# Tuning a minibinder against a Lachnoclostridium amidase

The starting design is an 88-residue, three-helix minibinder modelled against an N-acetylmuramoyl-L-alanine amidase from Lachnoclostridium.

Target sequence: MNIKETNLSFGSMSRRSATKLIILHHAEASNCTVQDIHRWHKNNGWAGIGYHFLVRKDGSIYRGRPEWAVGAHASGSNSDSIGICFEGAYMTETMPAAQKAAGKELVAELKKKYGISKVQAHRDVCATSCPGTKFPFSDIAGAAGSAATTTPTPAKPTEKGDAWVSRLQAECNAQGFSYQTVDGLTGPNTLAGCPQLGRTSRGNITALLQERLNALGYNCGVVDGINGTKTQAAIKAYQRAHGLVADGIVGVKTWSNLLGLS

Starting binder: NEERERRRFRRFVRRQLRENERYAERVERYVRRDPSPEPKGRLRRVRRQLRELKRLFRENPDDRSELESSMMEILEDVSWLKRYVEDQ

Backbone model:
């Protein structure tokens, strides 16, 4: 692994008190260099790039902020973390294989360097969509190649969650409606994070609704995230079949029913 | 010198707060009428983040790292909303 050193000039910085975790970010820019991010942050009046590393789409790794420094990348977590930014906009794009491999390698090296295993997405510690719902977090974070832990008792297996519910939870978090654990287990927190979908709604939560209705035998047609005529008919048919007001609006009562909570 | 830099940064944070608050108010009209949830969720998060930025600024107006990262998080959603409004 080759980290490309940079000649960036920074304002005043403090030394980090500890390194306890790695936090993953996306740049939300399809194409950017470490110099671009540094310039953007400087132009905004900030000290410079707040991340310690940038991983580009071609797999190259650049140093941003000096590794000893307190970062400026996650409010409340800057003093004890390393921030890694990934070039790209991962609400919508798919990460290239070279970038994913480089990120995985960098994370593994930093875990070894600092004797840590904890890796989090920015959205896990802050109220943000970063690093995006299409960011390949599990692949990059990886399992710690830990030496044998002396804690022999594995955590008791938790109830396996529903994959569709996990995807719904993640999307509700990403869109700013909740900050719940993504475990695929339905409950009051999952229901509370589900937004109302109007009769002509569009987007990823609408697509998840279409997937579920299709699976239940209420034909929405192609899952395109567009609440059109077929989806409206499917919603109303579902509502009638379950004793709900058939208004084509997916509110709390319809969500509760879809989640098996009523 | 150092004090001058601190004053300049504080003025910058105040300006960012004002500009983003005005933008959030302006955007609400577009968002309120949209049957789709994402614009509403992002605007809701921007408002929470602005309240948090105000709190951070009151408690430690010279904590540059915390304030800069808080503002960056707000700009993520504000940039999304600006693109959303342009597409309307």
């Amino acid at each position: 692994m080759n980290i490309k050193e940079t000649n960036l000039s920074f304002g005043s910085m403090s030394r980090r008190s500890a390194t306890k975790l790695i936090i993953l970010h996306h740049a939300e820019a399809s194409n950017c260099t470490v110099q671009d991010i540094h310039r953007w942050h400087k132009n905004n009046g900030w000290a410079g790039i707040g991340y310690h590393f940038l991983v580009r789409k071609d797999g190259s790794i650049y140093r941003g902020r000096p590794e000893w420094a307190v970062g400026a990348h996650a409010s409340g977590s800057n003093s004890d973390s390393i921030g890694i930014c990934f070039e790209g906009a991962y609400m919508t794009e798919t990460m290239p294989a070279a970038q994913k491999a480089a990120g995985k390698e960098l994370v593994a090296e930093l875990k070894k360097k600092y004797g840590i295993s904890k890796v989090q997405a920015h959205r896990d510690v802050c109220a943000t969509s970063c690093p995006g719902t299409k960011f390949p977090f599990s692949d990059i974070a990886g399992a710690a190649g830990s030496a044998a832990t002396t804690t022999p008792t594995p955590a008791k297996p938790t109830e396996k969650g529903d994959a569709w519910v996990s995807r719904l939870q993640a999307e509700c978090n990403a869109q700013g409606f909740s900050y719940q654990t993504v475990d695929g287990l339905t409950g009051p927190n999952t229901l509370a994070g589900c937004p109302q979908l109007g009769r002509t709604s569009r987007g990823n939560i609408t697509a998840l609704l279409q997937e579920r209705l299709n699976a239940l035998g209420y034909n929405c047609g192609v899952v395109d995230g567009i609440n059109g005529t077929k989806t409206q008919a499917a919603i109303k048919a579902y509502q009638r079949a379950h004793g709900l007001v058939a208004d084509g609006i997916v509110g709390v009562k319809t969500w509760s029913n879809l989640l098996g909570l009523s | 010198n150092e004090e001058r830099e601190r004053r300049r940064f504080r003025r910058f944070v105040r300006r960012q707060l004002r500009e983003n608050e005005r933008y959030a108010e302006r955007v609400e009209r577009y968002v309120r009428r949209d049957p789709s949830p994402e614009p509403k969720g992002r605007l809701r998060r921007v408002r929470r983040q602005l309240r948090e930025l105000k709190r951070l600024f009151r408690e430690n107006p010279d904590d540059r790292s915390e304030l800069e990262s808080s503002m960056m998080e707000i700009l993520e959603d504000v940039s999304w909303l600006k693109r959303y409004v342009e597409d309307q």

Binder helix 3 lies across target loops carrying W46, G71 to N78, and C126 to T128. Helix 2 and the loop before it reach toward target F177 and G198, while helix 1 rests F12 near target W46. All structures and outcomes here come from computation, not from measurement.

## 1. P35→R/R45→A

This mutant is expected to be a much weaker binder than the start. P35 sat against target G198, T200 and S201, while R45 hydrogen-bonded to the target backbone at N173 and A174. The mutant cannot be placed reliably, so neither change can be singled out.

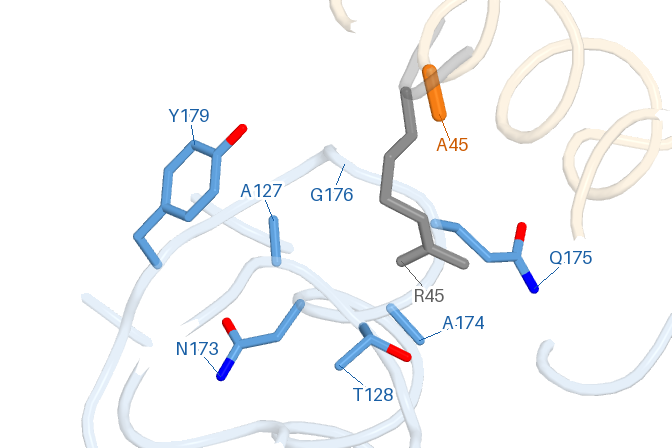
R45→A near target A127, T128, N173 and A174, with the old side chain gray, the new one orange and the target blue. The close-ups each come from a single predicted structure, whose polar contacts are dashed; some don't hold up in repeat predictions, and the text doesn't count them.

## 2. E68→N/S70→A

Predicted binding is far weaker. E68 lay against target W46 and hydrogen-bonded to the backbone of target A47, whereas S70 only grazed target S75. The shorter asparagine may not span that gap, though there is no dependable pose to check.

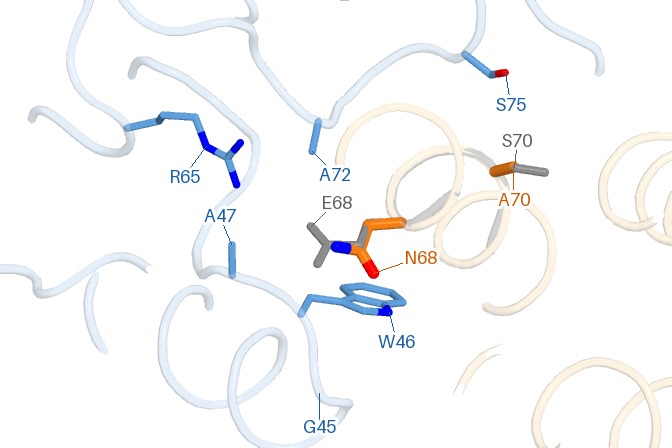
E68→N/S70→A laid onto the earlier pose, beside target W46, A47 and S75.

## 3. R45→I/E73→D

The pair is computed to be favorable and becomes the working design. I45 gives up arginine's backbone hydrogen bonds and rests on target Y179, a reasonable aromatic partner for a hydrophobic side chain. D73, one carbon shorter than glutamate, keeps the hydrogen bond to target H122 but lets go of target S75 and C126.

Binder E66, S69 and S70 gain hydrogen bonds to target S75, while binder F12 and P35 lose contacts. Either mutation could drive the improvement.

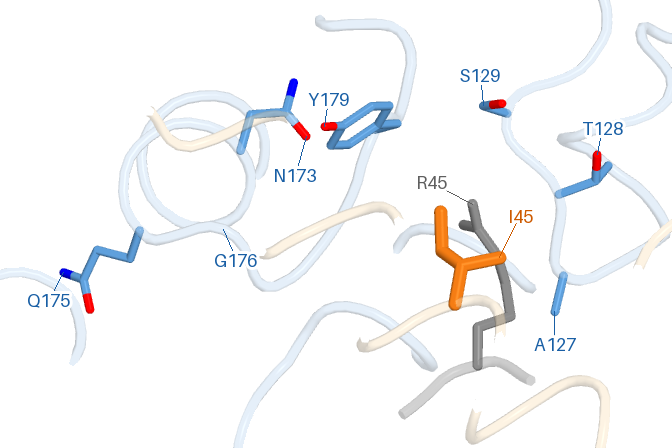
R45→I with target A127, T128 and Y179.

## 4. E66→R

This charge reversal is predicted to be severely damaging. E66 hydrogen-bonded with target S75, G76 and N78, but arginine only brushes S75, and binder S65 and S69 also lose contacts. That loop probably suits a carboxylate that accepts hydrogen bonds better than a long, positive donor.

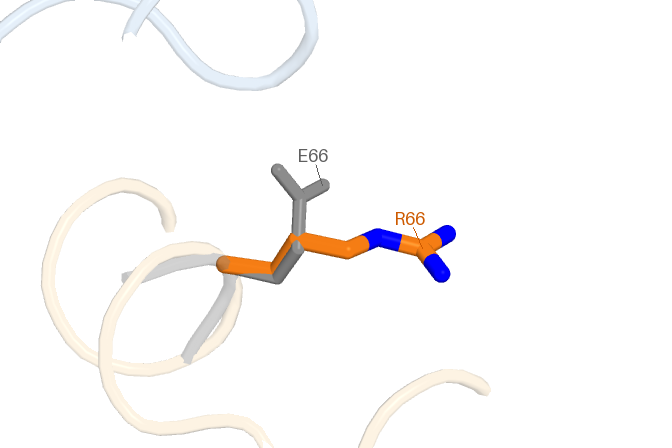
E66→R, with the old binder laid onto the new pose.

## 5. S70→L/D73→E

Compared with the working design, predicted binding is much weaker. S70 had a backbone hydrogen bond with target S75, and D73 bonded to target H122. No trustworthy pose emerges. The starting design accommodated glutamate at 73, so any penalty for its length would depend on context.

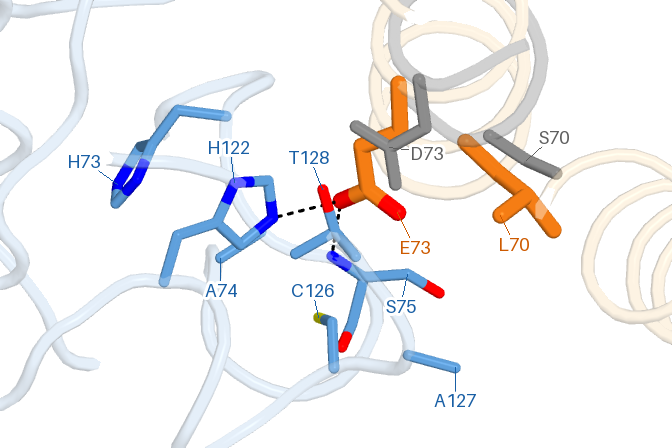
S70→L/D73→E near target S75, H122 and C126.

## 6. P39→A/D77→H

This mutant is expected to be a stronger binder, and both mutations carry forward. Position 77 trades a hydrogen bond to target S129 for one to the backbone of target A127. Binder E68 and E76 regain bonds to target A47 and T128, respectively, while some bonds to target S75 are lost.

Position 39 has no persistent target contact before or after. Alanine might steady helix 2, but its effect cannot be separated from histidine's.

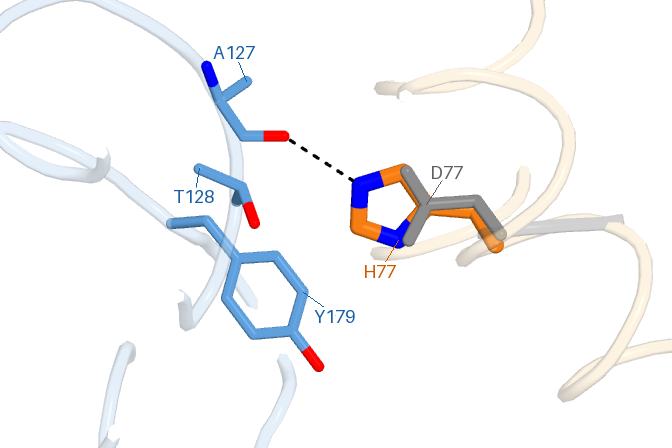
D77→H near target A127, T128 and Y179, with the old binder laid onto the new pose.

## 7. S65→D/E76→D

Together these are computed to be strongly unfavorable. S65 fitted against target A72 and bonded to the backbone of target G71, while E76 bonded to target T128 and S129. The new pose is uncertain, but aspartate could bring unwanted charge at 65 or fall short at 76.

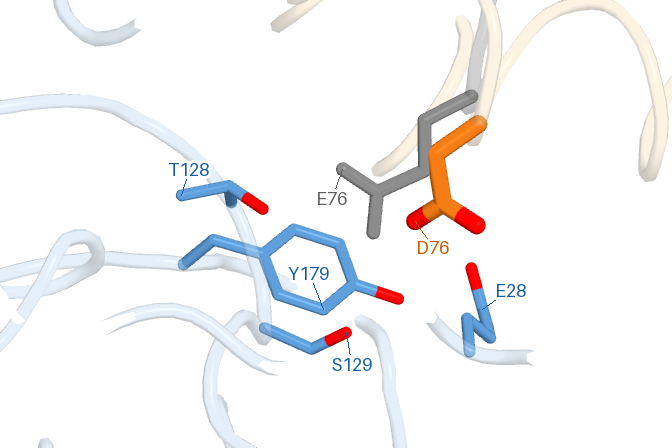
E76→D laid onto the earlier pose, near target E28, T128 and S129.

## 8. S70→L

On its own, S70→L is predicted to be advantageous and joins the working design. Serine and leucine both just skim target S75, so contacts do not explain the gain; leucine's greater helix propensity might. This suggests that mutant 5 suffered from D73→E or from the combination, although the background has since changed.

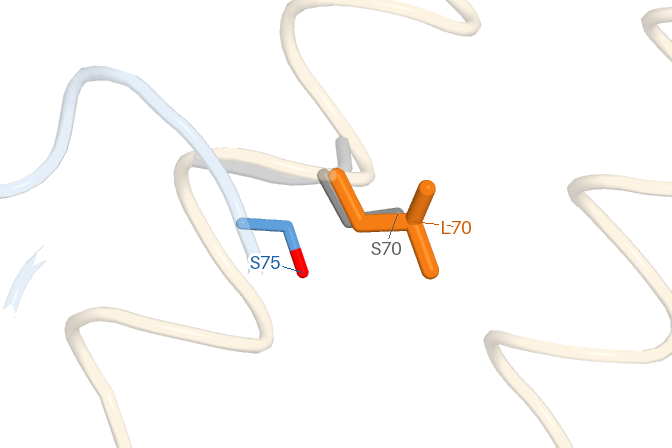
S70→L beside target S75.

## 9. E66→S/L75→T

A far weaker binder is expected here. E66 hydrogen-bonded to target S75, G76 and N78, while binder L75 hardly reached target N44. With no reliable placement, two explanations stay open: serine may be too short for the loop, or β-branched threonine may unsettle helix 3.

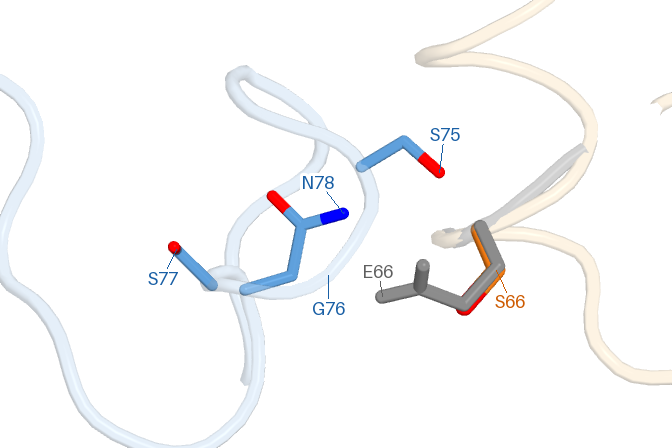
E66→S laid onto the earlier pose, with target S75, G76 and N78.

## 10. E66→P/E68→G

The combination is predicted to be highly damaging. It removes the glutamates that engaged target S75 to N78 and target W46 and A47, and leaves no convincing pose. Proline and glycine also tend to destabilize helices, so the fold may suffer too.

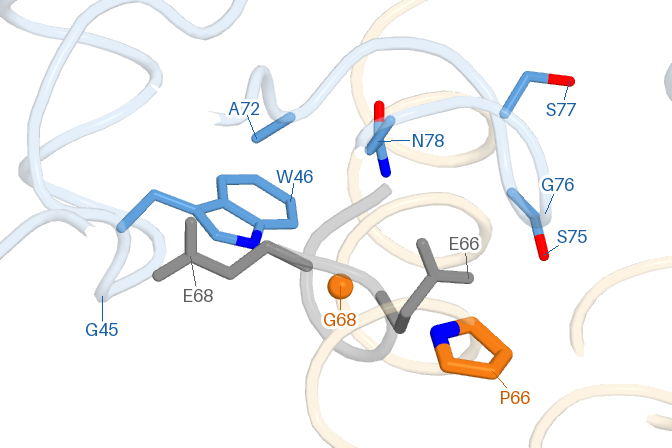
E66→P/E68→G near target W46, S75 and N78.

## 11. Q49→I/E76→N

Predicted binding becomes much weaker. Q49 hydrogen-bonded to the backbone of target A127, which isoleucine's side chain cannot do. E76 held target T128 and S129, and asparagine is both shorter and neutral. Either loss could matter, but the new contacts are unresolved.

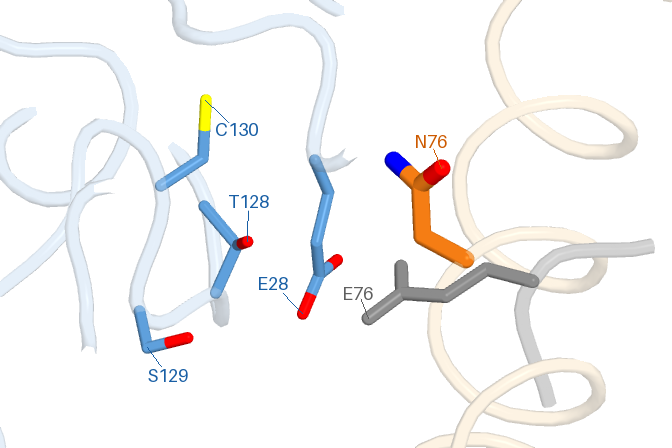
E76→N with target E28, T128 and S129.

## 12. F12→N/S65→M

This pair is computed to be very unfavorable. F12 leaned on target N44, and S65 nestled among target G71, A72 and N78. Methionine may be too large for that spot, though the pose is unreliable and losing phenylalanine could also hurt.

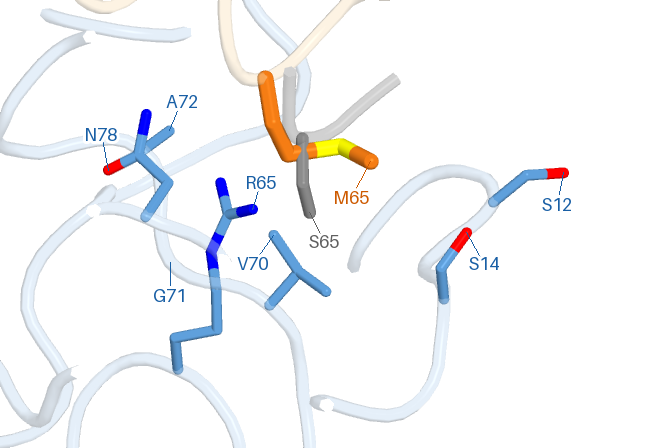
S65→M among target R65, G71, A72 and N78.

## 13. I45→V/E68→W

The result is expected to be a much weaker binder. I45 made only glancing contact with target A127, while E68 engaged target W46 and A47. Tryptophan adds bulk and cannot accept a hydrogen bond as glutamate does. That is a plausible cause, but no firm pose supports it and valine is not cleared.

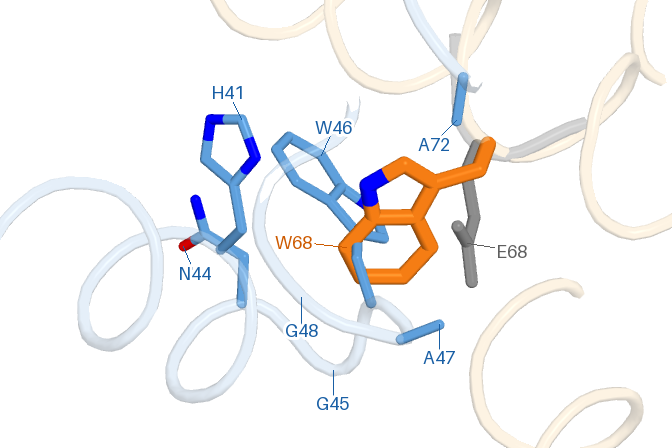
E68→W laid onto the earlier pose, near target H41, W46 and A47.

## 14. Y23→L/M71→Q

Predicted binding is stronger, and the working design takes both mutations. Glutamine keeps methionine's packing against target W46 and adds a hydrogen bond to it, as a similarly sized polar side chain can. Binder M72 also gains contact with target H73. Position 23 makes no lasting target contact either way, but leucine could contribute through the fold.

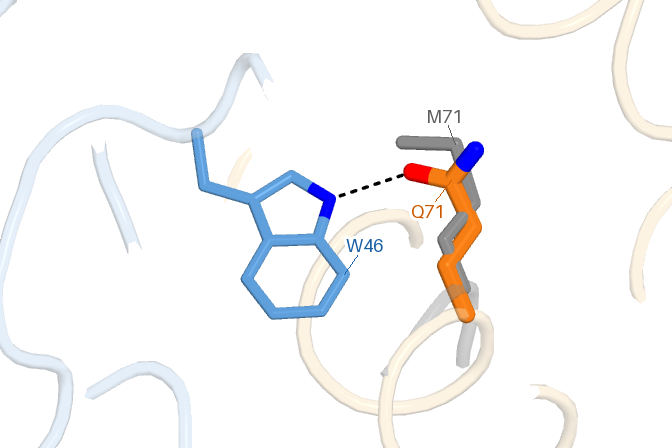
M71→Q beside target W46.

## 15. E5→N/E68→I

This mutant is predicted to be damaging. Position 5 loses only a faint touch on target G11. I68 lies against target W46 and A47 but lacks the backbone hydrogen bond, and binder R64 and Q71 lose their bonds to target G45 and W46. Packing alone seems not to replace glutamate here, although E5→N may share the blame.

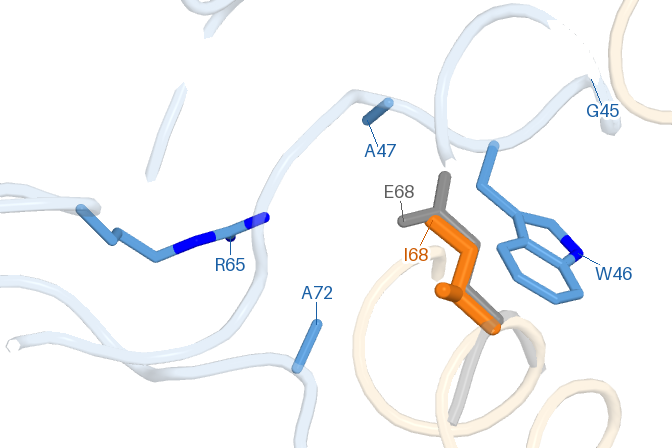
E68→I with target G45, W46 and A47.

## The final design and what the target wants

The best design is mutant 14, carrying Y23→L/P39→A/R45→I/S70→L/M71→Q/E73→D/D77→H. Its interface is confidently modelled, and its predicted binding is far stronger than the start's.

Final binder: NEERERRRFRRFVRRQLRENERLAERVERYVRRDPSPEAKGRLRIVRRQLRELKRLFRENPDDRSELESLQMDILEHVSWLKRYVEDQ

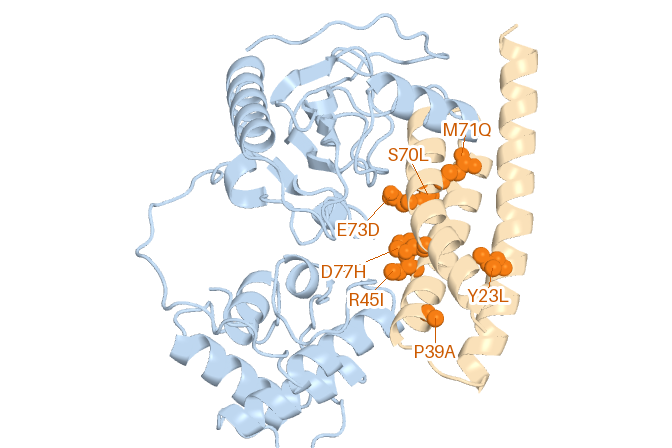
The final complex, with the target pale blue, the binder pale orange and side chains that differ from the start as orange spheres.

The predictions favor a largely polar helix 3 that hydrogen-bonds to the target's loops. That means glutamate at binder 66 for target S75 to N78, at 68 for target W46 and A47, and at 76 for target T128 and S129. Small serines at 65 and 69 fit along target G71 to N78, although 69 was never varied.

Around this core, the favored design sets Q71 and M72 on target W46, D73 at target H122, and I45 and H77 against target Y179. Leucine is preferred over serine at 70 despite little contact.

The predictions argue most directly against arginine at 66. With less certainty, since those mutations came in pairs, they also discourage shortening the glutamates at 66, 68 and 76, making 68 hydrophobic, adding bulk or charge at 65, and putting proline or glycine into helix 3.